# Substitutions in a nanobody designed against a bacterial universal stress protein

Target, a bacterial universal stress protein: MYKDILVTVDLDHESSWKKAVPVATKQAQSFGARLHVLTVVPTVGMSMVGQFFPKGYETKVLDAYNERLHQFVSEHIPSDIKVQHIVGQGTVYEVILQMAKKTNCDLIVIGSHRPELKDYLLGPNAARVVRHADCSVMVVRD

Starting nanobody, numbered sequentially along its chain: QVQLVESGGGLVQPGRSLRLSCAASGYIDFVYVSAWYRQAPGKQRELVASILRIVFAYYADSVKGRFTISRDNGKNTVYLQMNSLKPEDTAVYYCNVNLPEYWGQGTQVTVSS

Predicted complex (target, then binder):
């Protein structure tokens, strides 16, 4: 029986959450678990894009991701589920593992399909999470 | 290999709207920044709007509140919704994506009575 479930969402790519979020929701409903919804802001390239944005944009980016995550949860997750919203920053799989430990999650739900991969191989973040997690991992394919 | 193709330009009266689209003709694995630039005759090209991924957008002061940039990753297409058009918005509009860098050929927008 799971008590704390981490589900990861890439807000830029629907395939990351289209099936994974409903699956995590059903698990949370079945077990009465708290759902921790994580999105990660990758840090790669942030310094290289400053010329397209005003000074101080980094803080505004984090605020925008937080607002978008709250909107996402209100649109896709029933209000009767206890939800923690988490915006992490850094390397995606490392942030997932760190947040699962920090929030004491006993299940990680992750989607791993990329459209250009034609076979059954896991995406690199899902594979690394499976290898290194201290808790159960559910990989949801689309 | 990859070509960006703009569409949606044209001649319109002041106060009207246009929606520009920019679609990639090939595969792009990852787009970090999408942007629209414009260039009026005899002037330098200027940034109109930019968007980080699909979440954080920035606008030039001259278009803020009137224009909206967005991106649809599923269609690999970036958009510019242009409302309340003014004669000073007349220009060739270019779409641009970065990391990796590609440019479109441009589409003419003319706002005139």
């Amino acid at each position: 029986m799971y008590k704390d479930i981490l589900v990861t969402v890439d807000l830029d790519h629907e395939s990351s959450w289209k099936k994974a979020v409903p699956v995590a929701t059903k698990q949370a409903q079945s077990f009465g678990a708290r759902l921790h919804v994580l999105t990660v802001v990758p840090t790669v390239g942030m310094s290289m894009v400053g010329q397209f944005f005003p000074k101080g944009y980094e803080t505004k980016v984090l605020d925008a991701y937080n607002e978008r995550l709250h909107q996402f949860v209100s649109e896709h997750i029933p209000s009767d589920i206890k939800v923690q919203h988490i915006v992490g920053q850094g390397t995606v799989y490392e942030v997932i593992l760190q947040m699962a430990k920090k929030t004491n999650c006993d299940l990680i739900v992750i989607g791993s399909h990329r459209p250009e991969l034609k076979d059954y191989l896991l995406g690199p973040n899902a594979a690394r999470v499976v290898r290194h997690a201290d808790c159960s991992v559910m990989v949801v394919r689309d | 290999q990859v070509q960006l193709v703009e569409s949606g330009g044209g001649l319109v009266q002041p106060g009207r709207s246009l929606r520009l689209s920019c679609a990639a003709s090939g595969y792009i694995d990852f787009v970090y920044v999408s942007a629209w630039y414009r260039q009026a005759p005899g002037k330098q090209r200027e940034l109109v709007a930019s968007i980080l991924r699909i979440v954080f957008a920035y606008y030039a002061d001259s278009v803020k509140g009137r224009f909206t940039i967005s991106r649809d990753n599923g269609k690999n297409t970036v958009y510019l919704q242009m409302n309340s058009l003014k004669p000073e918005d007349t220009a060739v509009y270019y779409c641009n994506v970065n990391l990796p860098e590609y440019w479109g050929q441009g589409t003419q927008v003319t706002v005139s009575s």

Nothing was assayed; all structures and effects on binding were predicted by a model.

## Design 1

With Y to P at position 27 (CDR1) and F to R at position 56 (CDR2), one would expect far weaker binding than for the starting nanobody, which remained the template. Binder Y27 had touched target E116, and F56 had lain against target F53, Y57, K60, V61 and A64. No reliable pose emerged. A charged arginine plausibly suited that largely nonpolar surface poorly, although proline could also have distorted CDR1.

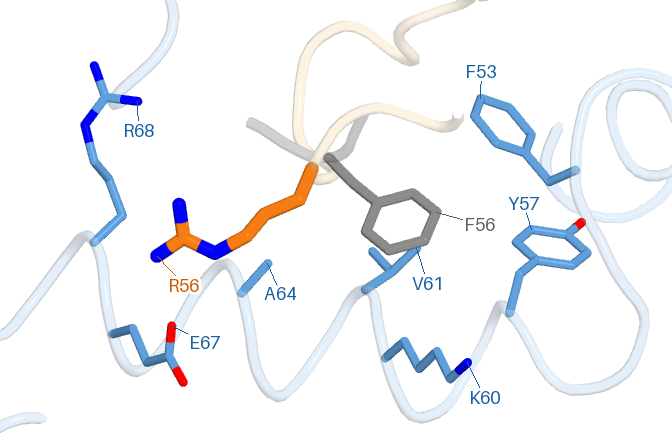
F to R at position 56, overlaid on the template's pose near target F53, Y57, K60 and V61, with the old side chain gray, the new orange and target residues blue. Dashes in these pictures mark polar contacts in a single prediction; a bond that most other predictions lack is treated as absent in the text.

## Design 2

Substituting Y to S at position 32 (CDR1), R to M at 53 (CDR2) and F to G at 56 sharply lowered predicted binding. The complex could not be modelled with confidence. The design gave up the ring at 56, the salt bridges from binder R53 to target D10 and D12, and the packing and hydrogen bonds of binder Y32 along the target loop around V44. Their effects could not be separated.

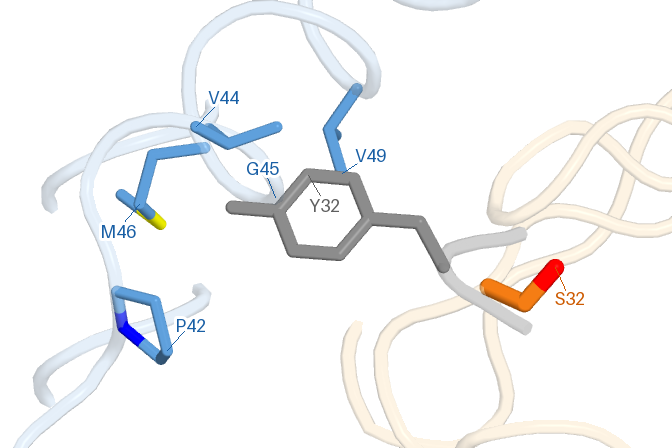
Y to S at position 32, beside target P42, V44, G45, M46 and V49.

## Design 3

Next to the template, the variant with L to F at position 52 (CDR2) and F to Y at 56 was predicted to bind better, and it became the template. Binder L52 had reached target F53 and V61; phenylalanine also reached V41, M46, V49 and Y65, suggesting fuller occupation of a hydrophobic hollow. Binder Y56 kept most of its predecessor's packing, although binder Y32 lost its hydrogen bond to target P42.

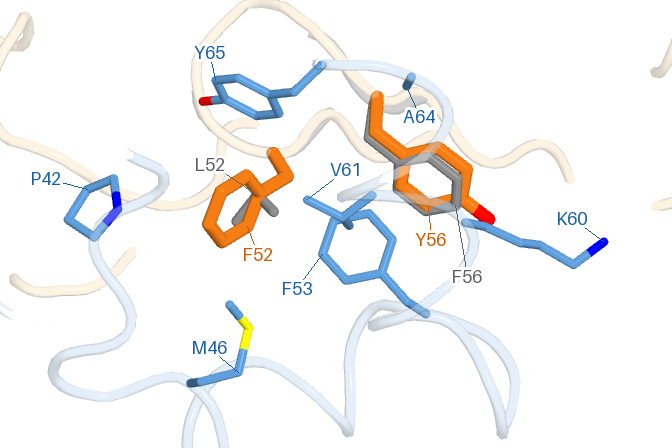
L to F at position 52 and F to Y at 56, among target M46, F53, V61 and Y65.

## Design 4

For S to I at position 50, Y to K at 56 and Y to F at 58, all in CDR2, one would expect weaker binding than the template's. Isoleucine could not reproduce the hydrogen bond from binder S50 to the backbone of target F52, and K56 found no stable contact. The pose shifted, moving the ring at 58 from target F53 and P54 to K60 and V61.

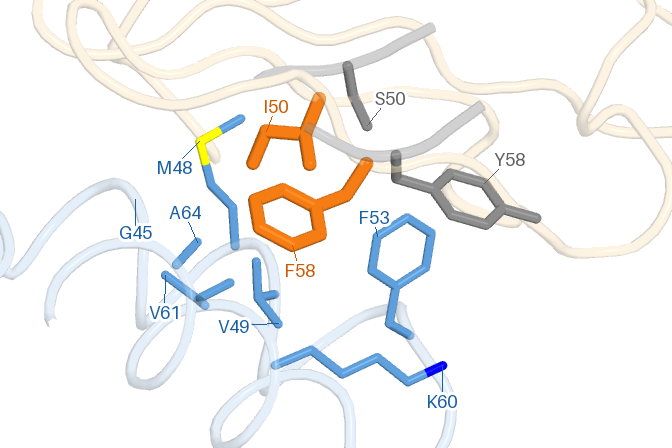
S to I at position 50 and Y to F at 58, near target V49, F53, K60 and V61.

## Design 5

Introducing Y to D at position 27, V to F at 55 (CDR2) and Y to F at 58 reduced predicted binding. Binder D27 lost touch with target E116, while F58 packed as before. Binder F55 traded target A64 for L11, D12 and R68, keeping Y65. Its bulk may have displaced neighboring binder I54, whose backbone hydrogen bonds to target D12 and R68 disappeared.

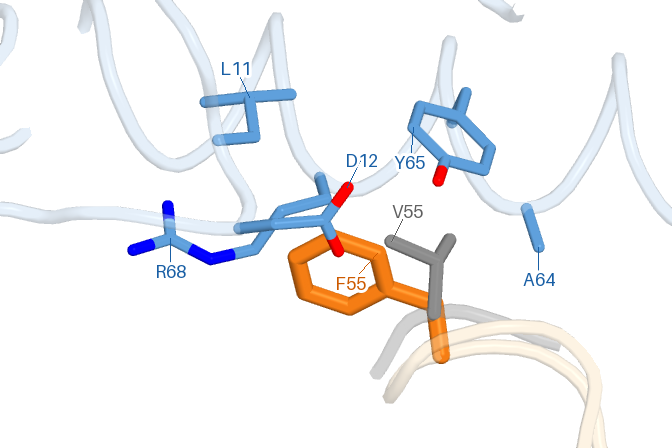
V to F at position 55, near target L11, D12, Y65 and R68.

## Design 6

Against the template, the variant with Y to G at position 32 and S to K at 50 was predicted to bind worse. Binder K50 still hydrogen-bonded to the backbone of target F52 and added packing there. Glycine, lacking a side chain, left target P42 and V44 without their partner, which may have outweighed that gain.

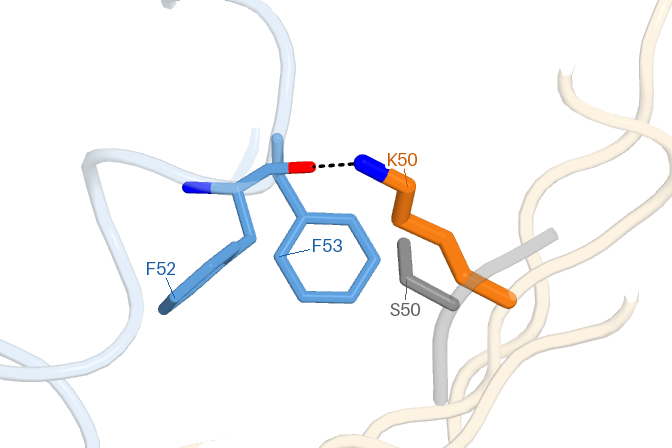
S to K at position 50, beside target F52 and F53.

## Design 7

Given Y to K at position 32 and L to D at 99 (CDR3), one would expect looser binding than the template's. Binder K32 only grazed target P42 and V44, and D99 only grazed target M48, where leucine had packed against M48 and V49. Both substitutions placed charges against nonpolar side chains, a likely mismatch.

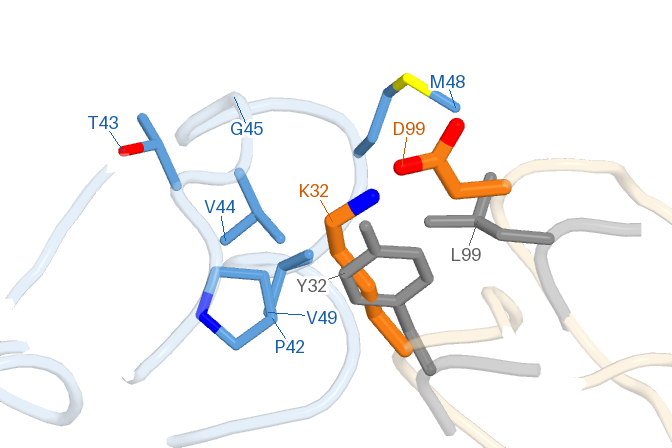
Y to K at position 32 and L to D at 99, near target P42, V44, M48 and V49.

## Design 8

Making I to V at position 54 (CDR2) and Y to D at 56 caused a large drop in predicted binding. No dependable pose was obtained. Valine could in principle have kept the backbone hydrogen bonds to target D12 and R68, so the likelier cause was a short, charged aspartate replacing the ring over target V61 and A64.

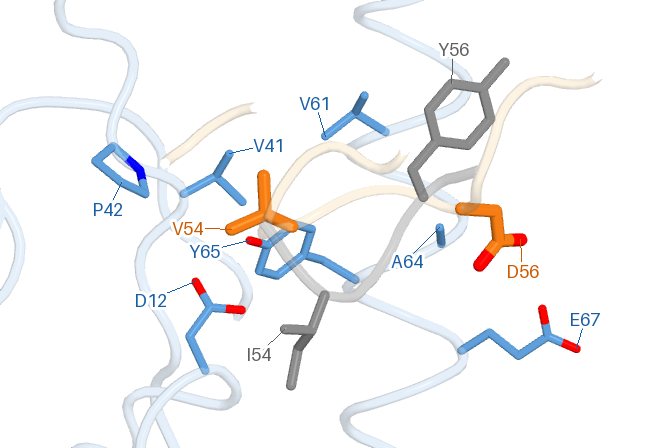
I to V at position 54 and Y to D at 56, overlaid on the template's pose near target D12, V61 and A64.

## Design 9

Beside the template, the variant with S to I at position 50, F to M at 52, V to M at 55 and Y to V at 58 was predicted to bind far worse. Its placement was uncertain. Every new side chain was hydrophobic, but the rings flanking target F53 were gone, suggesting that shape mattered as well as nonpolar character.

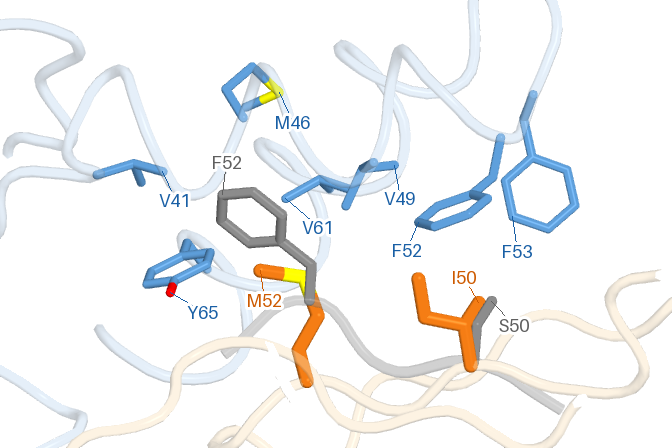
S to I at position 50 and F to M at 52, near target V49, F52, F53 and V61.

## Design 10

With S to E at position 50, F to W at 52, I to K at 54 and N to E at 96 (CDR3), one would expect much weaker binding than the template's. No credible complex was modelled. Tryptophan may have overfilled the hollow, and the glutamates replaced neutral residues near target F52, where burying charge could be costly.

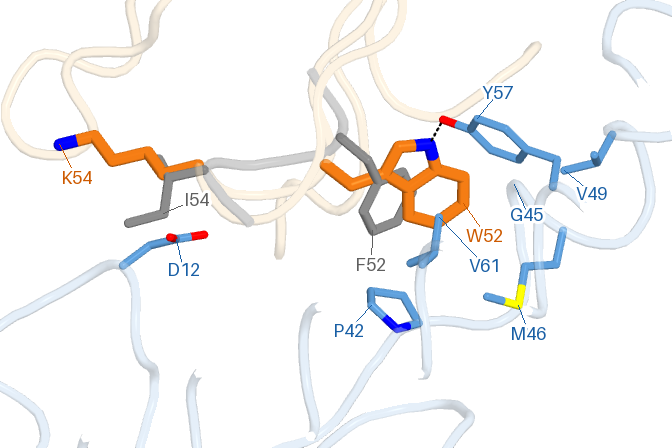
F to W at position 52 and I to K at 54, near target D12, M46, V49 and V61.

## Design 11

Substituting D to S at position 29 and V to I at 33, both in CDR1, lowered predicted binding. Binder S29 lost aspartate's hydrogen bond to target H13. Binder I33 contacted target V49, F52 and F53 as valine had, while binder L99 slipped off V49. These modest changes did not clearly identify a cause.

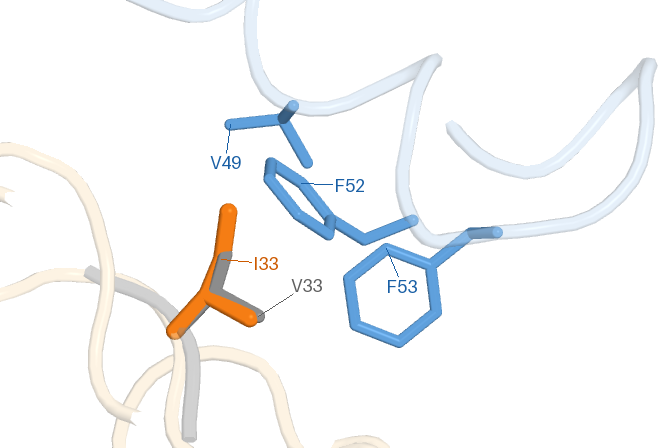
V to I at position 33, against target V49, F52 and F53.

## Design 12

Relative to the template, the variant with D to E at position 29, Y to I at 32, R to G at 53 and E to D at 101 (CDR3) was predicted to bind better, and it was carried forward. The contacts did not readily explain this. The hydrogen bond to target H13 and the salt bridge to target D12 were lost, binder I32 only brushed target P42, V44 and V49, and position 101 stayed clear of the target. Possible compensation came from new packing of binder A35 and N96 on target F52, and of binder F52 on target P42.

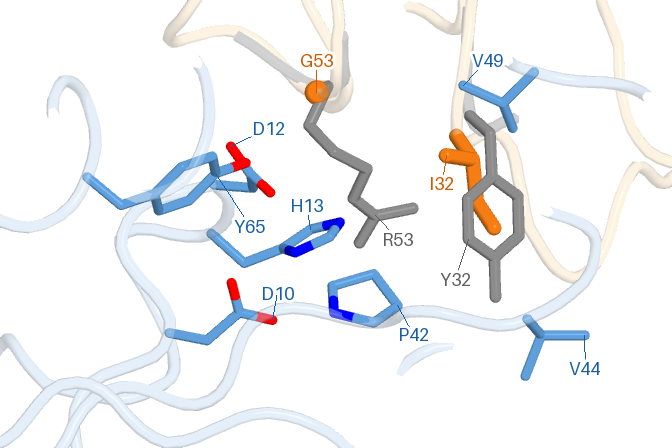
Y to I at position 32 and R to G at 53, near target D12, P42, V44 and V49.

## Design 13

For G to I at position 53 and Y to H at 56, one would expect far weaker binding than the template's. The pose could not be resolved. Isoleucine added bulk where glycine had skimmed target D12 and Y65, and histidine, though aromatic, was probably too small or polar to replace tyrosine against target V61 and A64.

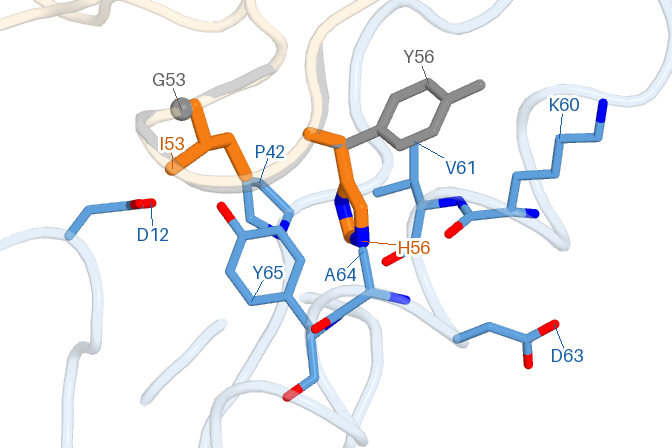
G to I at position 53 and Y to H at 56, overlaid on the template's pose near target D12, V61, A64 and Y65.

## Design 14

Introducing F to D at position 52 and Y to F at 58 greatly reduced predicted binding. No reliable pose remained. Phenylalanine at 58 had preserved its contacts in design 5, so suspicion fell on aspartate, which would bring a charge among target V41, V49, F53 and V61.

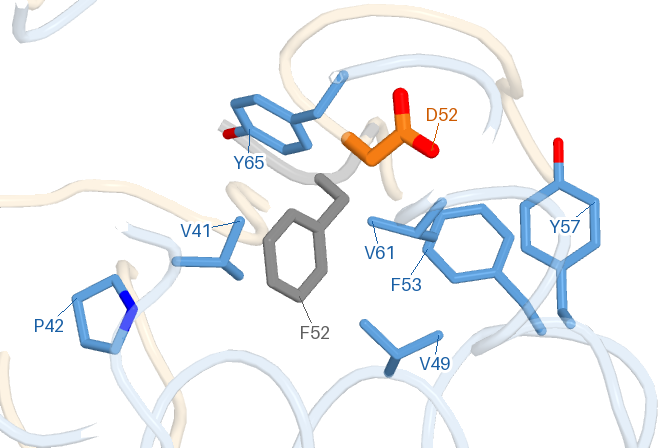
F to D at position 52, among target V41, V49, F53, V61 and Y65.

## Design 15

Next to the template, the variant with Y to D at position 27, F to Y at 52, Y to L at 58 and N to S at 96 was predicted to bind worse. Binder Y52 hydrogen-bonded to the backbone of target P42 and reached Y57, but stopped packing on V41, V49 and Y65, possibly a poor exchange. Binder L58 retained target F53 and P54, whereas S96 loosened from target F52 and D27 made no lasting contact.

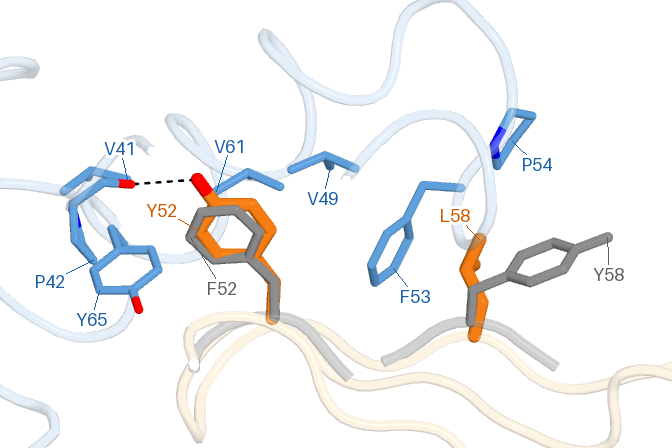
F to Y at position 52 and Y to L at 58, near target P42, F53, P54 and V61.

## Design 16

With F to R at position 30 (CDR1), I to N at 54 and P to E at 100 (CDR3), one would expect tighter binding than the template's, and this design replaced it. Binder F30 had made no steady contact; arginine formed salt bridges with target D10 and D12, despite nearby target R114. The backbone of binder N54 kept the hydrogen bond to target D12 and regained one to R68, while binder E100 grazed target V49. The pose shifted, bringing binder framework residues Y37 and L47 onto target V49 and F53, respectively. Charge pairing plausibly helped, but no substitution was tested alone.

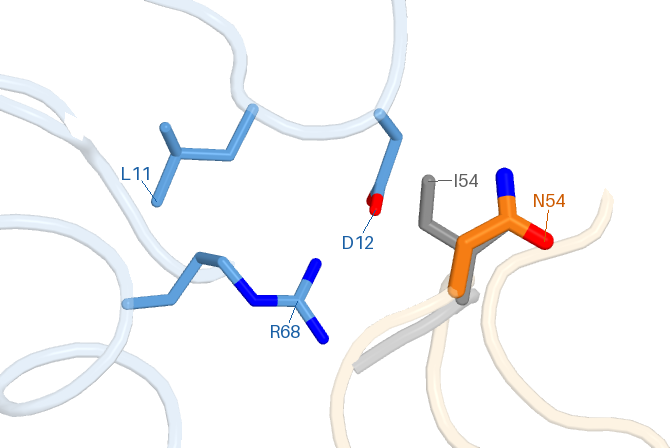
I to N at position 54, beside target L11, D12 and R68.

## Design 17

Making F to M at position 52, V to L at 55, Y to M at 56 and Y to K at 58 sharply lowered predicted binding. The model found no trustworthy pose. Flexible chains replaced the rings that had covered target residues including P54, Y57, V61 and Y65, probably sacrificing their close fit.

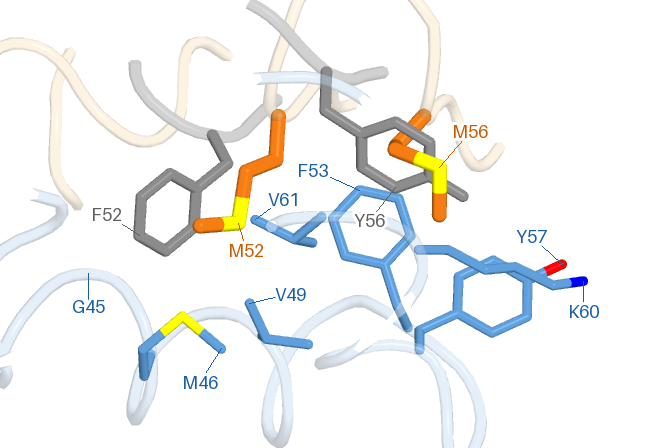
F to M at position 52 and Y to M at 56, near target F53, Y57, K60 and V61.

## Design 18

Against the template, the variant with R to I at position 30, Y to S at 58, N to H at 98 (CDR3) and L to Y at 99 was predicted to bind far worse. Its pose was indeterminate. Isoleucine could not pair with target D10 and D12, and serine offered little surface to target P54 and Y57. The larger CDR3 residues may also have crowded target V44 and V49.

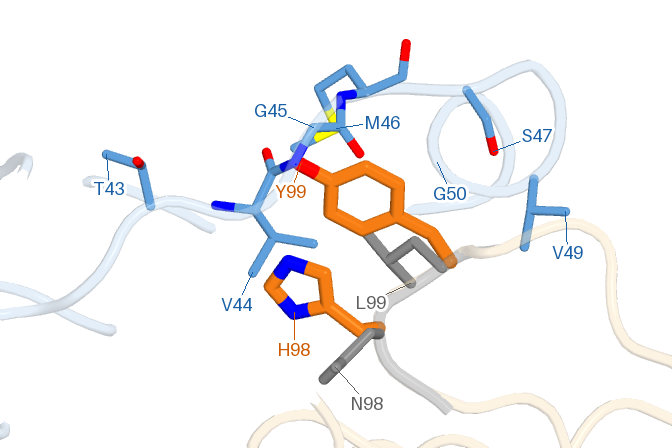
N to H at position 98 and L to Y at 99, overlaid on the template's pose near target V44, S47 and V49.

## The final design and the target's preferences

Design 16, which also carried the substitutions of designs 3 and 12, was the best overall. It had a confidently modelled interface and was predicted to bind far better than the starting nanobody.

Final sequence: QVQLVESGGGLVQPGRSLRLSCAASGYIERVIVSAWYRQAPGKQRELVASIFGNVYAYYADSVKGRFTISRDNGKNTVYLQMNSLKPEDTAVYYCNVNLEDYWGQGTQVTVSS

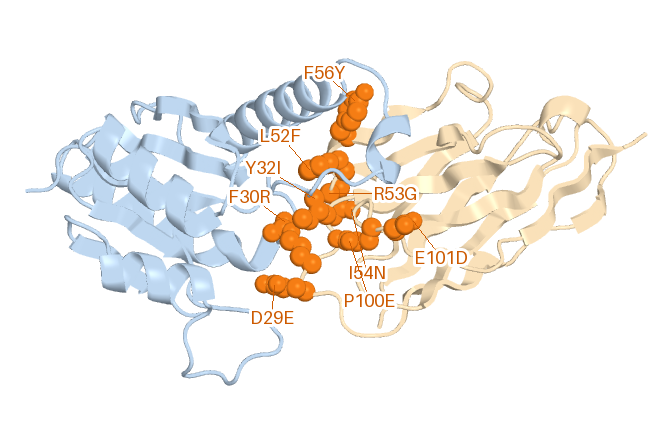
The final complex, with the target pale blue, the binder pale orange and side chains differing from the start as orange spheres.

The predictions favored a binder whose CDR2 covered the target's nonpolar surface: phenylalanine at 52 against target V41, P42, V44, V61 and Y65, tyrosine or phenylalanine at 56 over V61 and A64, and tyrosine at 58 beside P54 and Y57. Small residues, serine at 50 and valine at 55, completed this patch, while nonpolar binder I32, V33 and L99 met target V44 and its surroundings. At the polar edge, the predictions favored arginine at 30 facing target D10 and D12, with the backbone at 54 bonding to D12 and R68.

They disfavored designs with charges at 32, 52, 56 or 99, flexible replacements for the CDR2 rings, or extra bulk at 50 and 55. Because substitutions always came in groups, each positional preference remained an inference.